Q: The target is ArdA, an antirestriction protein from Eubacteriales, and the binder is a nanobody. These are the two starting sequences.
Target ArdA: MLKLKAGCTVPFPEKLSEGYTYDEPWFQANVDADKIERVIAHFISLHNEPLFFILELPTNFKYETETAPGEVECLHKDIYYIDGCTQETALAILEKAAELLINDGMAEFGFGCHASKDEIMAGKYNVVDIYTHDKDLYDGFFETHGIERTEPLVTAWQTFSEEHYGECSRIDTDGKSVYDIPEMLKDRGIYFAERRER
Starting nanobody: DVQLQASGGGSVQAGGSLRLSCVASQNIQNFKNVGWYRQVPGSQRERVALIYSLSYYLAGSVEGRFTISRDNAKNSIYLQMNNLKPEDSAVYYCRAVDDYDYWGQGTQVTVSS

In silico complex, binder last:
Amino acid sequence: MLKLKAGCTVPFPEKLSEGYTYDEPWFQANVDADKIERVIAHFISLHNEPLFFILELPTNFKYETETAPGEVECLHKDIYYIDGCTQETALAILEKAAELLINDGMAEFGFGCHASKDEIMAGKYNVVDIYTHDKDLYDGFFETHGIERTEPLVTAWQTFSEEHYGECSRIDTDGKSVYDIPEMLKDRGIYFAERRER
Amino acid sequence: DVQLQASGGGSVQAGGSLRLSCVASQNIQNFKNVGWYRQVPGSQRERVALIYSLSYYLAGSVEGRFTISRDNAKNSIYLQMNNLKPEDSAVYYCRAVDDYDYWGQGTQVTVSS
Repeated sequence: MLKLKAGCTVPFPEKLSEGYTYDEPWFQANVDADKIERVIAHFISLHNEPLFFILELPTNFKYETETAPGEVECLHKDIYYIDGCTQETALAILEKAAELLINDGMAEFGFGCHASKDEIMAGKYNVVDIYTHDKDLYDGFFETHGIERTEPLVTAWQTFSEEHYGECSRIDTDGKSVYDIPEMLKDRGIYFAERRER
Repeated sequence: DVQLQASGGGSVQAGGSLRLSCVASQNIQNFKNVGWYRQVPGSQRERVALIYSLSYYLAGSVEGRFTISRDNAKNSIYLQMNNLKPEDSAVYYCRAVDDYDYWGQGTQVTVSS
């Protein structure tokens, strides 16, 4: 059974397990919450510099509206980047932000390589996506972490229905939230890139 | 509930051009990827082109002839098809992926010799 991120619940957790699929140019995986950081660190180590960091935050609660009973839905999201990272800098960013980002149920984040355009994104409900033009670079990548190829992959999203769906929530750690991350990383050159409307 | 409306198909002679359009019911910037697939009767759907993040994909059989693009203001993706060949004849489907997988209804492209 998949170890869920602290910030999410699902109606049928017994249907979820670690696994990955590939549909060129794209890997999709269910990753245990306690493996997400090292899977991302592995991605960073595979790629030539410079790398980039991307952070996708739903906007401030003041602008959210209720869309279903007991749910708060974000109207838009804010996109932040750090460009021009060395591998060492990318790993330092990950180490500093990973606990907040992985525990939080609503934030999404990742890293990419400027030259190859390969990227990894950690999303909601333990789903991790990798885009690549070079599938062979990832031979054994997931298996190193005990994650096996699975056809078909069942993500939490495929288990939801109108009557039974998951919930995502904010998780604070040591008095900080994912909304503190831009300030925490300002010396690393994080910048607000855009607001995407729903 | 995401809806995708594909259009722009038609009949054209070999060497001709067509431009397919797909309009999404929500902001296309929020999808993980968007693109075009095609299907000939009796075959599986094949990937033709995708846009994702900072990059794009084109199938080898269409590289140099097709171009994929998007217009975020119109919530639309496009497939410009140049130098069309009879083997490009198919129903073309747009697809958008966020955490769910969405397909348009398809538009027929027929290329005559």
How does this design sit on its target?

A: All three binding loops and one framework residue touch ArdA. Numbers simply count along each chain shown, not by an antibody scheme. The structures and binding outcomes discussed here come from computer prediction, not from measurement.

In the first loop (CDR1), the binder's Lys32 forms a salt bridge with the target's Asp129, and Asn33 hydrogen-bonds to Tyr131. Framework Arg47 pairs with the acidic Asp23 and Glu24. In the second loop (CDR2), Leu50 and Tyr52 lie against Pro25, while Ser53 and Ser55 hydrogen-bond to Glu119 and His133. In the third loop (CDR3), Arg95 pairs with Asp23, and Asp99 and Tyr100 meet Trp157. Asp99 also lies near Glu108, another negative charge.

Q: Take Lys32Leu plus Tyr56Thr, in CDR1 and CDR2. Is binding to the target diminished in this mutant?

A: Yes, it is predicted to be greatly diminished, so the starting design remains the best so far. Lys32 had its salt bridge with Asp129, and Tyr56 a hydrogen bond from its backbone to His133. The model gives no reliable placement for the mutant, so its new contacts can't be read. Leucine has no charge to offer Asp129, which probably hurts, but the pair can't be separated.

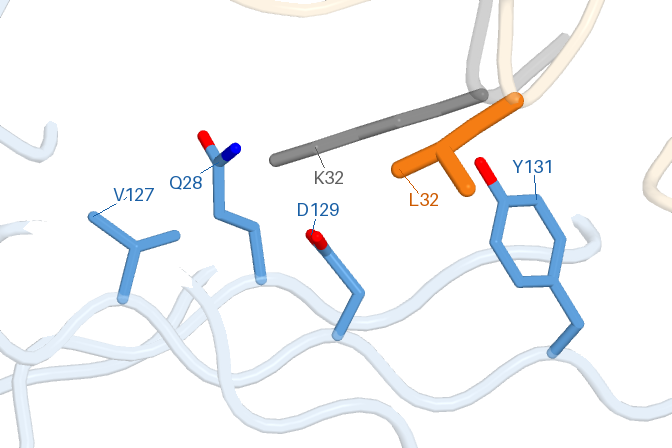
Lys32Leu laid onto the earlier design's pose, with the old side chain gray, the new one orange, and the target's Gln28, Val127, Asp129 and Tyr131 blue. Here and below, any dashes link polar atoms that lie close in one sampled model; the text counts only contacts that most of the models share.

Q: If the Leu50Arg mutant were made, would it lose its grip on the target?

A: Yes, its grip is predicted to loosen badly, and the mutation is dropped. Leu50, in CDR2, rests on the target's Pro25. Again the model settles on no dependable pose. The likely trouble is a long, charged side chain replacing a greasy one that suited proline. This mutation was tried alone, so the predicted loss belongs to it.

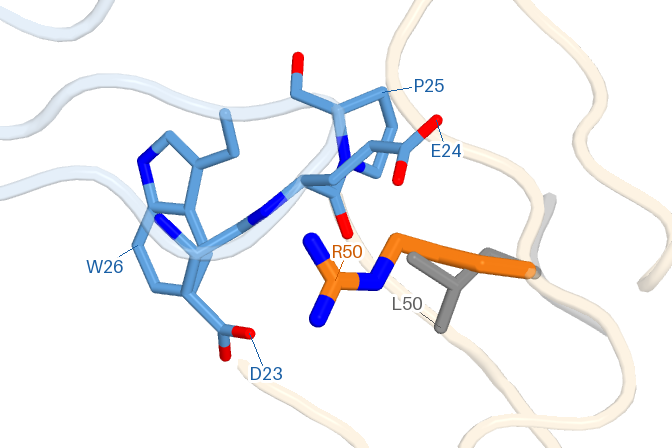
Leu50Arg laid onto the earlier design's pose, near the target's Asp23, Glu24, Pro25 and Trp26.

Q: Which direction does binding move with Ser55Ala plus Tyr100Thr?

A: Sharply downward, by prediction; the best design so far is unchanged. In CDR2, Ser55 touches Lys117 and hydrogen-bonds to His133; alanine keeps the first contact but cannot make the second. In CDR3, Tyr100 lies against Trp157, and threonine makes no lasting contact there. A lost hydrogen bond and a lost aromatic contact plausibly both matter, in unknown shares.

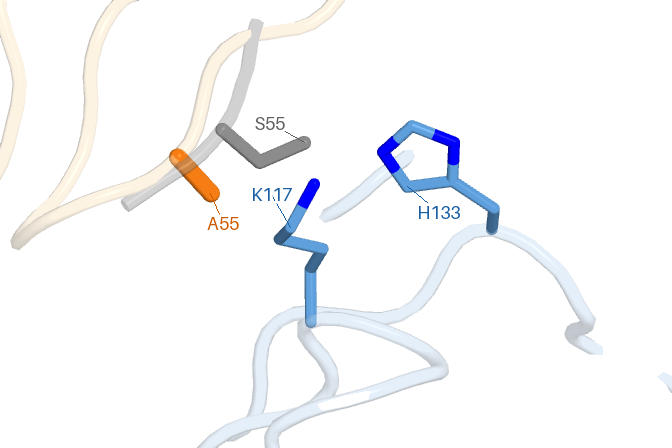
Ser55Ala beside the target's Lys117 and His133.

Q: Rate Tyr57Asn plus Tyr100Arg as a modification to the binder's binding.

A: Harmful, most likely, so neither mutation is kept. Tyr57, in CDR2, packs against Glu24, and asparagine loses that contact. Arg100 still lies on Trp157, as Tyr100 did. The whole pose shifts, however, and Arg47 gives up its salt bridge with Asp23 while Gln29 loses a hydrogen bond to Glu194. With so much moving at once, the contacts don't show which mutation is responsible.

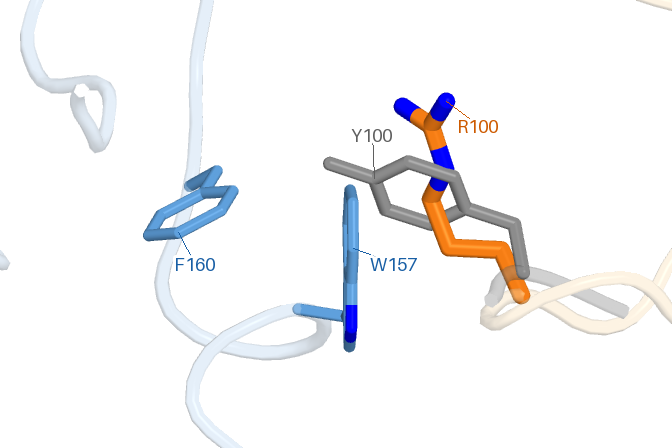
Tyr100Arg beside the target's Trp157 and Phe160.

Q: I'm deciding whether to order the Ser53Asn mutant. Does it bind the target better or worse than the best design so far?

A: Worse; binding is predicted to drop, and Ser53 stays. This CDR2 serine hydrogen-bonds to the target's Glu119. Asparagine keeps that bond and even packs against the same residue, so the listed contacts don't explain the decline. Asparagine is bulkier, and the spot may have little room, but that is only a guess.

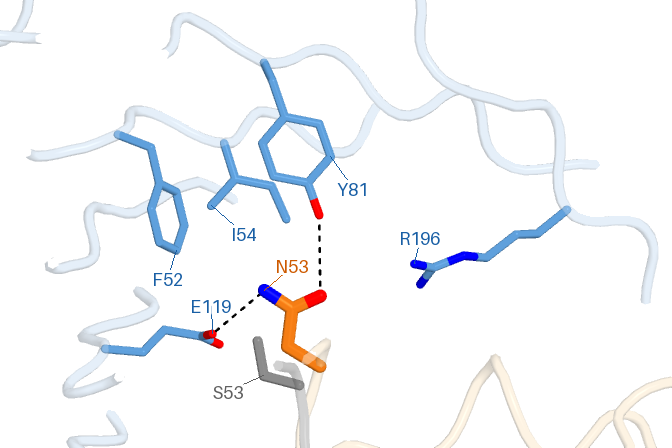
Ser53Asn near the target's Phe52, Ile54, Tyr81, Glu119 and Arg196.

Q: Does Tyr57Trp plus Asp99Asn strengthen the binding of the binder to the target?

A: Yes, the prediction is stronger binding, and both mutations are carried forward. Trp57 still packs on Glu24, now hydrogen-bonds to it, and also reaches Pro25. Asn99, in CDR3, keeps Asp99's hydrogen bond and packing with Trp157 but carries no negative charge to face Glu108. Arg95 loses its salt bridge with Asp23, yet the design still comes out ahead. Broader aromatic contact and relieved repulsion are both reasonable explanations, though the two weren't tested apart.

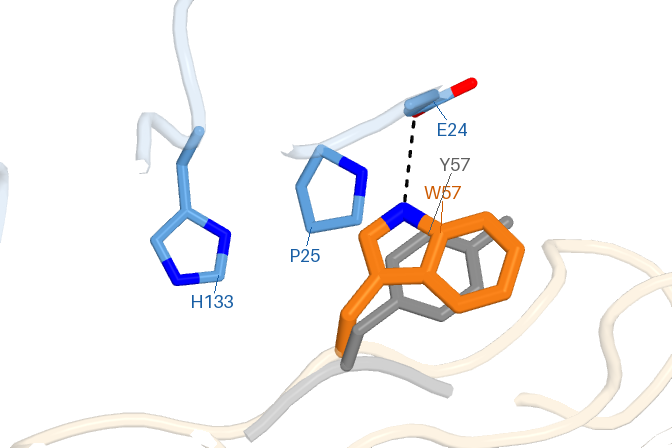
Tyr57Trp beside the target's Glu24, Pro25 and His133.

Q: Now Tyr52Trp, in CDR2. Is binding to the target diminished in this mutant?

A: No; it is predicted to be enhanced, and Trp52 joins the best design so far. Tyr52 packed on Pro25 and Tyr131 and hydrogen-bonded to His133. Trp52 packs on all three and on Glu119, and its side chain hydrogen-bonds to the backbone of Lys117. The larger aromatic surface probably helps. The mutation stands alone here, so the predicted gain is its own.

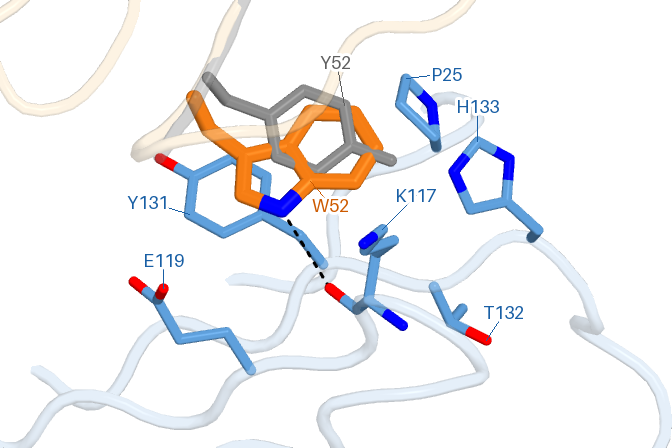
Tyr52Trp among the target's Pro25, Lys117, Glu119, Tyr131, Thr132 and His133.

Q: If the Asn30Glu plus Asn33Phe mutant were made, would it lose its grip on the target?

A: Yes, its grip is predicted to loosen, and these CDR1 mutations are left out. Asn30 hydrogen-bonds to the backbone of Glu197; Glu30 instead forms salt bridges with Lys77 and Arg196. Asn33 hydrogen-bonds to Tyr131 and packs on it, whereas Phe33 turns up against Trp26. Phenylalanine can't replace asparagine's side-chain hydrogen bond, which may outweigh the new charge pairs. Trp52 also loses its bond to Lys117.

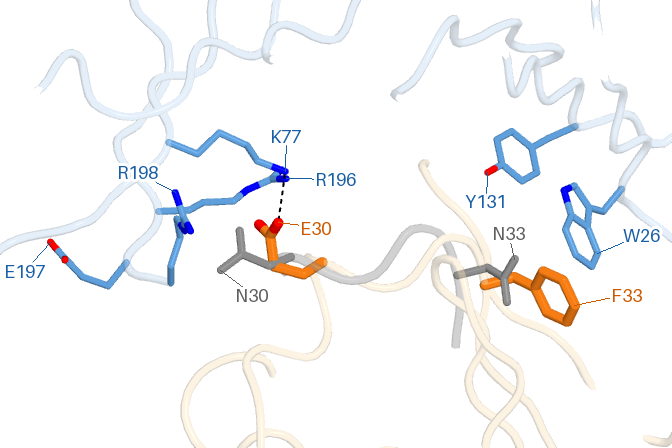
Asn30Glu and Asn33Phe near the target's Trp26, Lys77, Tyr131, Arg196, Glu197 and Arg198.

Q: Which direction does binding move with Asn33Ile plus Tyr100Trp?

A: Steeply downward, according to the prediction, so Asn33 and Tyr100 remain. Ile33 packs on Pro25, Trp26 and Tyr131 but loses the hydrogen bond to Tyr131. Trp100 still packs on Trp157, without the hydrogen bond that Tyr100's side chain now makes to that residue's backbone. Greasy contact seems a poor substitute for the lost polar ones, though the blame can't be divided.

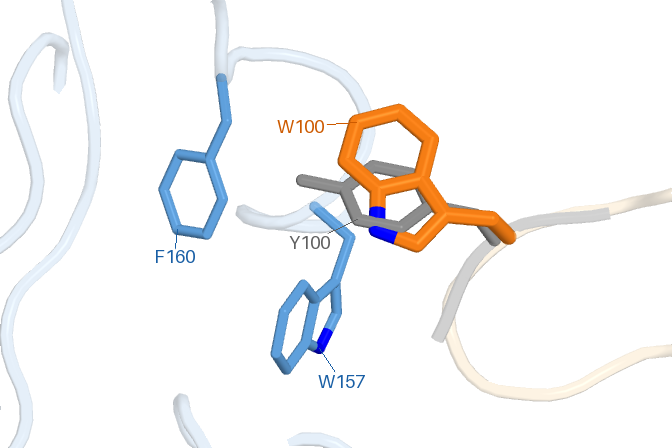
Tyr100Trp beside the target's Trp157 and Phe160.

Q: Rate Trp52Phe plus Tyr100Phe as a modification to the binder's binding.

A: Very harmful, most likely; the best design so far stands. Phe52 still packs on Pro25, Tyr131 and His133, but it loses Glu119 and the hydrogen bond to the backbone of Lys117. Phe100 keeps its place on Trp157 without its hydrogen bond. Both rings remain aromatic, so the missing polar groups are the likelier weakness. Which one costs more is unknown.

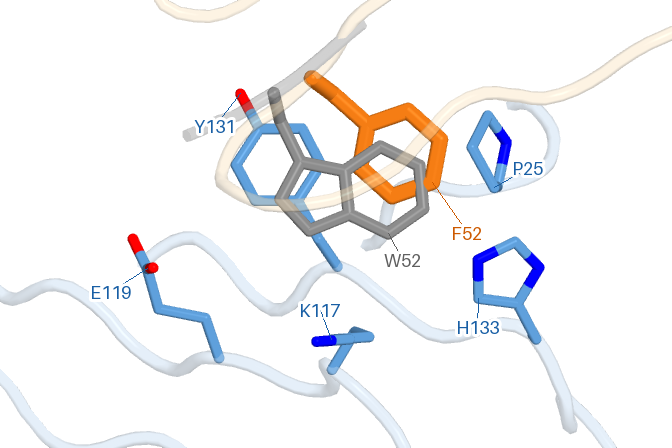
Trp52Phe among the target's Pro25, Lys117, Glu119, Tyr131 and His133.

Q: I'm deciding whether to order the Tyr56Phe mutant. Does it bind the target better or worse than the best design so far?

A: Neither; it is predicted to bind about the same, and Tyr56 is kept. The recorded hydrogen bond to His133 comes from the backbone of this CDR2 residue, not from its side chain. In the mutant that bond is gone and only a slight touch on His133 remains, yet the prediction hardly moves. The tyrosine's hydroxyl therefore seems to matter little here.

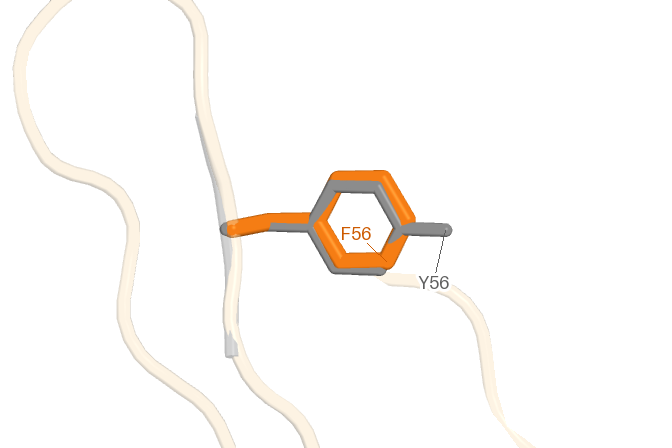
Tyr56Phe, with no target residue close enough to be drawn.

Q: Does Trp52Met plus Asn99Val strengthen the binding of the binder to the target?

A: No, binding is predicted to become much weaker, and both mutations are rejected. Trp52 has its broad contact around Pro25 and Tyr131, and Asn99 its hydrogen bond to Trp157. No trustworthy pose emerges for the mutant, so the new contacts are unknown. Methionine lacks an aromatic ring and valine a polar side chain, so either swap could plausibly hurt.

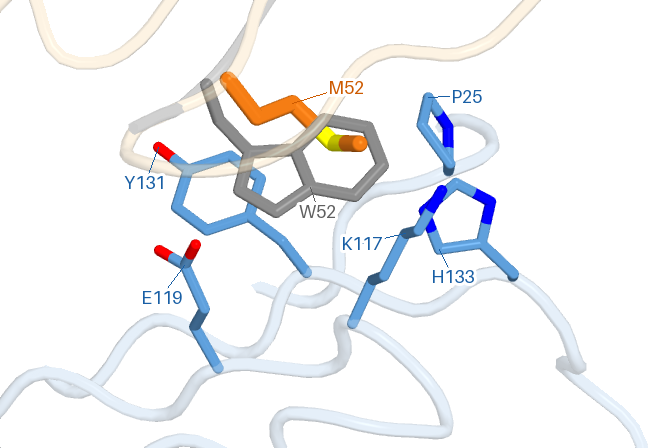
Trp52Met laid among the target's Pro25, Lys117, Glu119, Tyr131 and His133.

Q: What about Lys32Ser plus Asn33Tyr, side by side in CDR1? Is binding to the target diminished in this mutant?

A: Yes, greatly diminished by prediction, and the best design so far is retained. Ser32 hydrogen-bonds to Tyr131 but gives up Lys32's salt bridge with Asp129. Tyr33 leaves Tyr131 for Pro25 and Trp26. An unpaired Asp129 is a likely cost, but nearby contacts change too, including a lost hydrogen bond between Gln29 and Arg196.

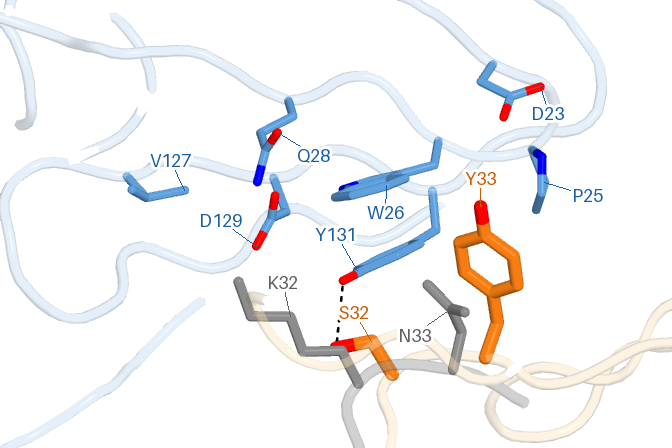
Lys32Ser and Asn33Tyr near the target's Asp23, Pro25, Trp26, Gln28, Val127, Asp129 and Tyr131.

Q: If the Gln26Trp plus Asn99Leu mutant were made, would it lose its grip on the target?

A: Yes, its grip is expected to loosen, so neither mutation goes forward. Gln26, in CDR1, only grazes Arg198, while Trp26 packs against it. Leu99 still packs on Trp157 but cannot make Asn99's hydrogen bond, and Tyr100 loses its own bond there as well. The lost polar contacts around Trp157 may outweigh the gain at Arg198.

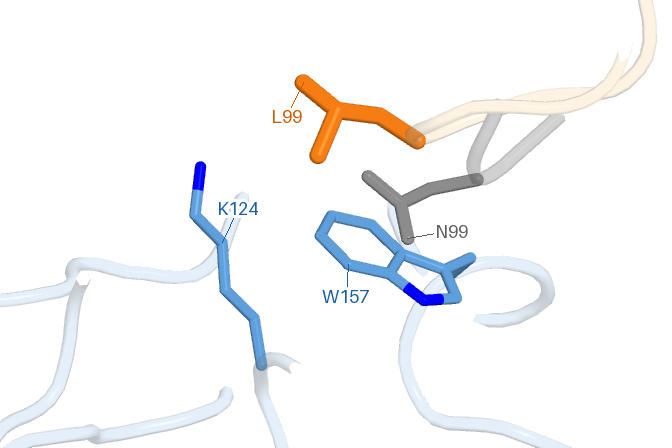
Asn99Leu beside the target's Lys124 and Trp157.

Q: Which direction does binding move with Ser55Met plus Asn99Arg?

A: Far downward, by prediction, leaving the best design so far in place. Met55 packs on Phe52 and Lys117 but loses Ser55's hydrogen bond to His133. Arg99 packs on Trp157, without Asn99's hydrogen bond, and brings a positive charge close to the target's Lys124 and Arg198. That repulsion probably contributes, but the methionine may too.

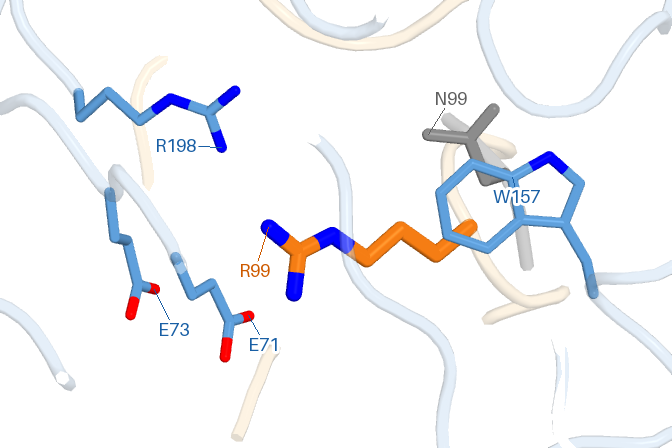
Asn99Arg near the target's Glu71, Glu73, Trp157 and Arg198.

Q: Rate Trp52Tyr plus Tyr100Val as a modification to the binder's binding.

A: Harmful, most likely, and both positions stay as they are. Tyr52 hydrogen-bonds to His133 and to the backbone of Lys117, but it packs only on Tyr131, losing Pro25 and Glu119. Val100 makes no lasting contact with the target, where Tyr100 had Trp157. Smaller side chains at both places leave less contact, a plausible reason for the drop.

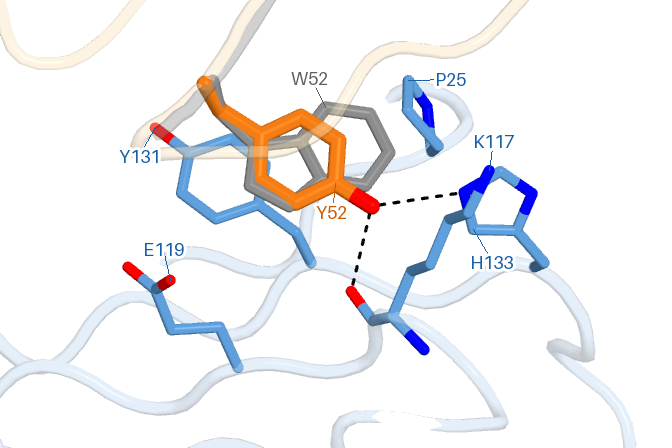
Trp52Tyr among the target's Pro25, Lys117, Glu119, Tyr131 and His133.

Q: I'm deciding whether to order the Asn30Trp plus Leu54Phe mutant. Does it bind the target better or worse than the best design so far?

A: Better; binding is predicted to improve, and both mutations are adopted. Asn30 had one side-chain hydrogen bond to the backbone of Glu197. Trp30 spreads over Leu75, His76, Lys77, Arg196, Glu197 and Arg198. Phe54, in CDR2, only grazes Tyr81 and Lys117, where Leu54 had no lasting contact. Asp98 also gains a salt bridge with Arg198. The large new surface at Trp30 is the likelier source of the gain, though the pair wasn't split.

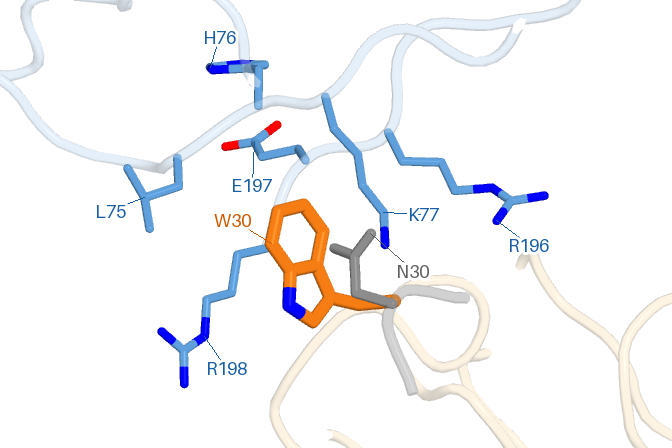
Asn30Trp among the target's Leu75, His76, Lys77, Arg196, Glu197 and Arg198.

Q: Which design is the overall best, then?

A: It is this one, carrying Asn30Trp, Tyr52Trp, Leu54Phe, Tyr57Trp and Asp99Asn. Its predicted improvement over the start is large, and the model is confident of the interface. Whether it binds in reality is unknown.
Final nanobody: DVQLQASGGGSVQAGGSLRLSCVASQNIQWFKNVGWYRQVPGSQRERVALIWSFSYWLAGSVEGRFTISRDNAKNSIYLQMNNLKPEDSAVYYCRAVDNYDYWGQGTQVTVSS

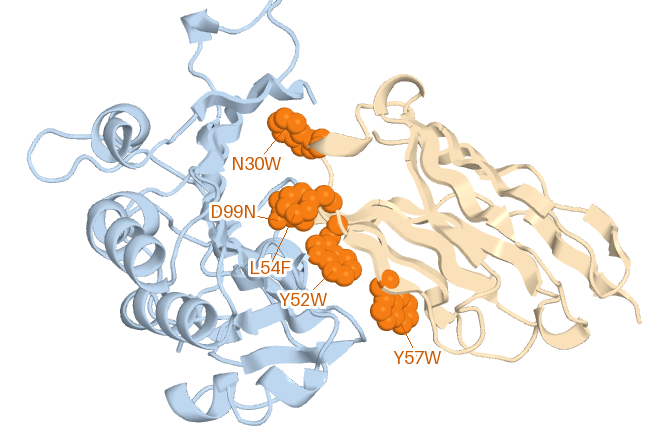
The whole final complex, with ArdA pale blue, the nanobody pale orange, and the side chains that differ from the start shown as orange spheres.

Q: What does this target want from a binder?

A: The predictions favor broad aromatics at the binder's positions 30, 52 and 57. Trp52 has the clearest support: it gained alone, and phenylalanine, methionine and tyrosine there all came with losses, though each had a partner mutation. Trp30 and Trp57 also arrived in pairs, so their credit is less certain.

Position 50 favors a greasy side chain against Pro25, and arginine alone did great harm. Ser53 is best left alone, since even asparagine lowered the prediction.

The other lessons rest on paired mutations. Keep a positive charge at Lys32 for Asp129, and the small polar Asn33 for Tyr131. Keep Ser55, whose hydrogen bond to His133 was missing in both replacements. Position 99 favors a neutral, polar asparagine on Trp157, rather than a greasy residue or a positive charge. Tyr100 is worth keeping for both its ring and its hydrogen bond, as all five replacements came with losses. Position 56 is more forgiving, at least of phenylalanine.

Above all, avoid trading a well-matched polar contact for grease alone, and avoid placing positive charge near Lys124 and Arg198.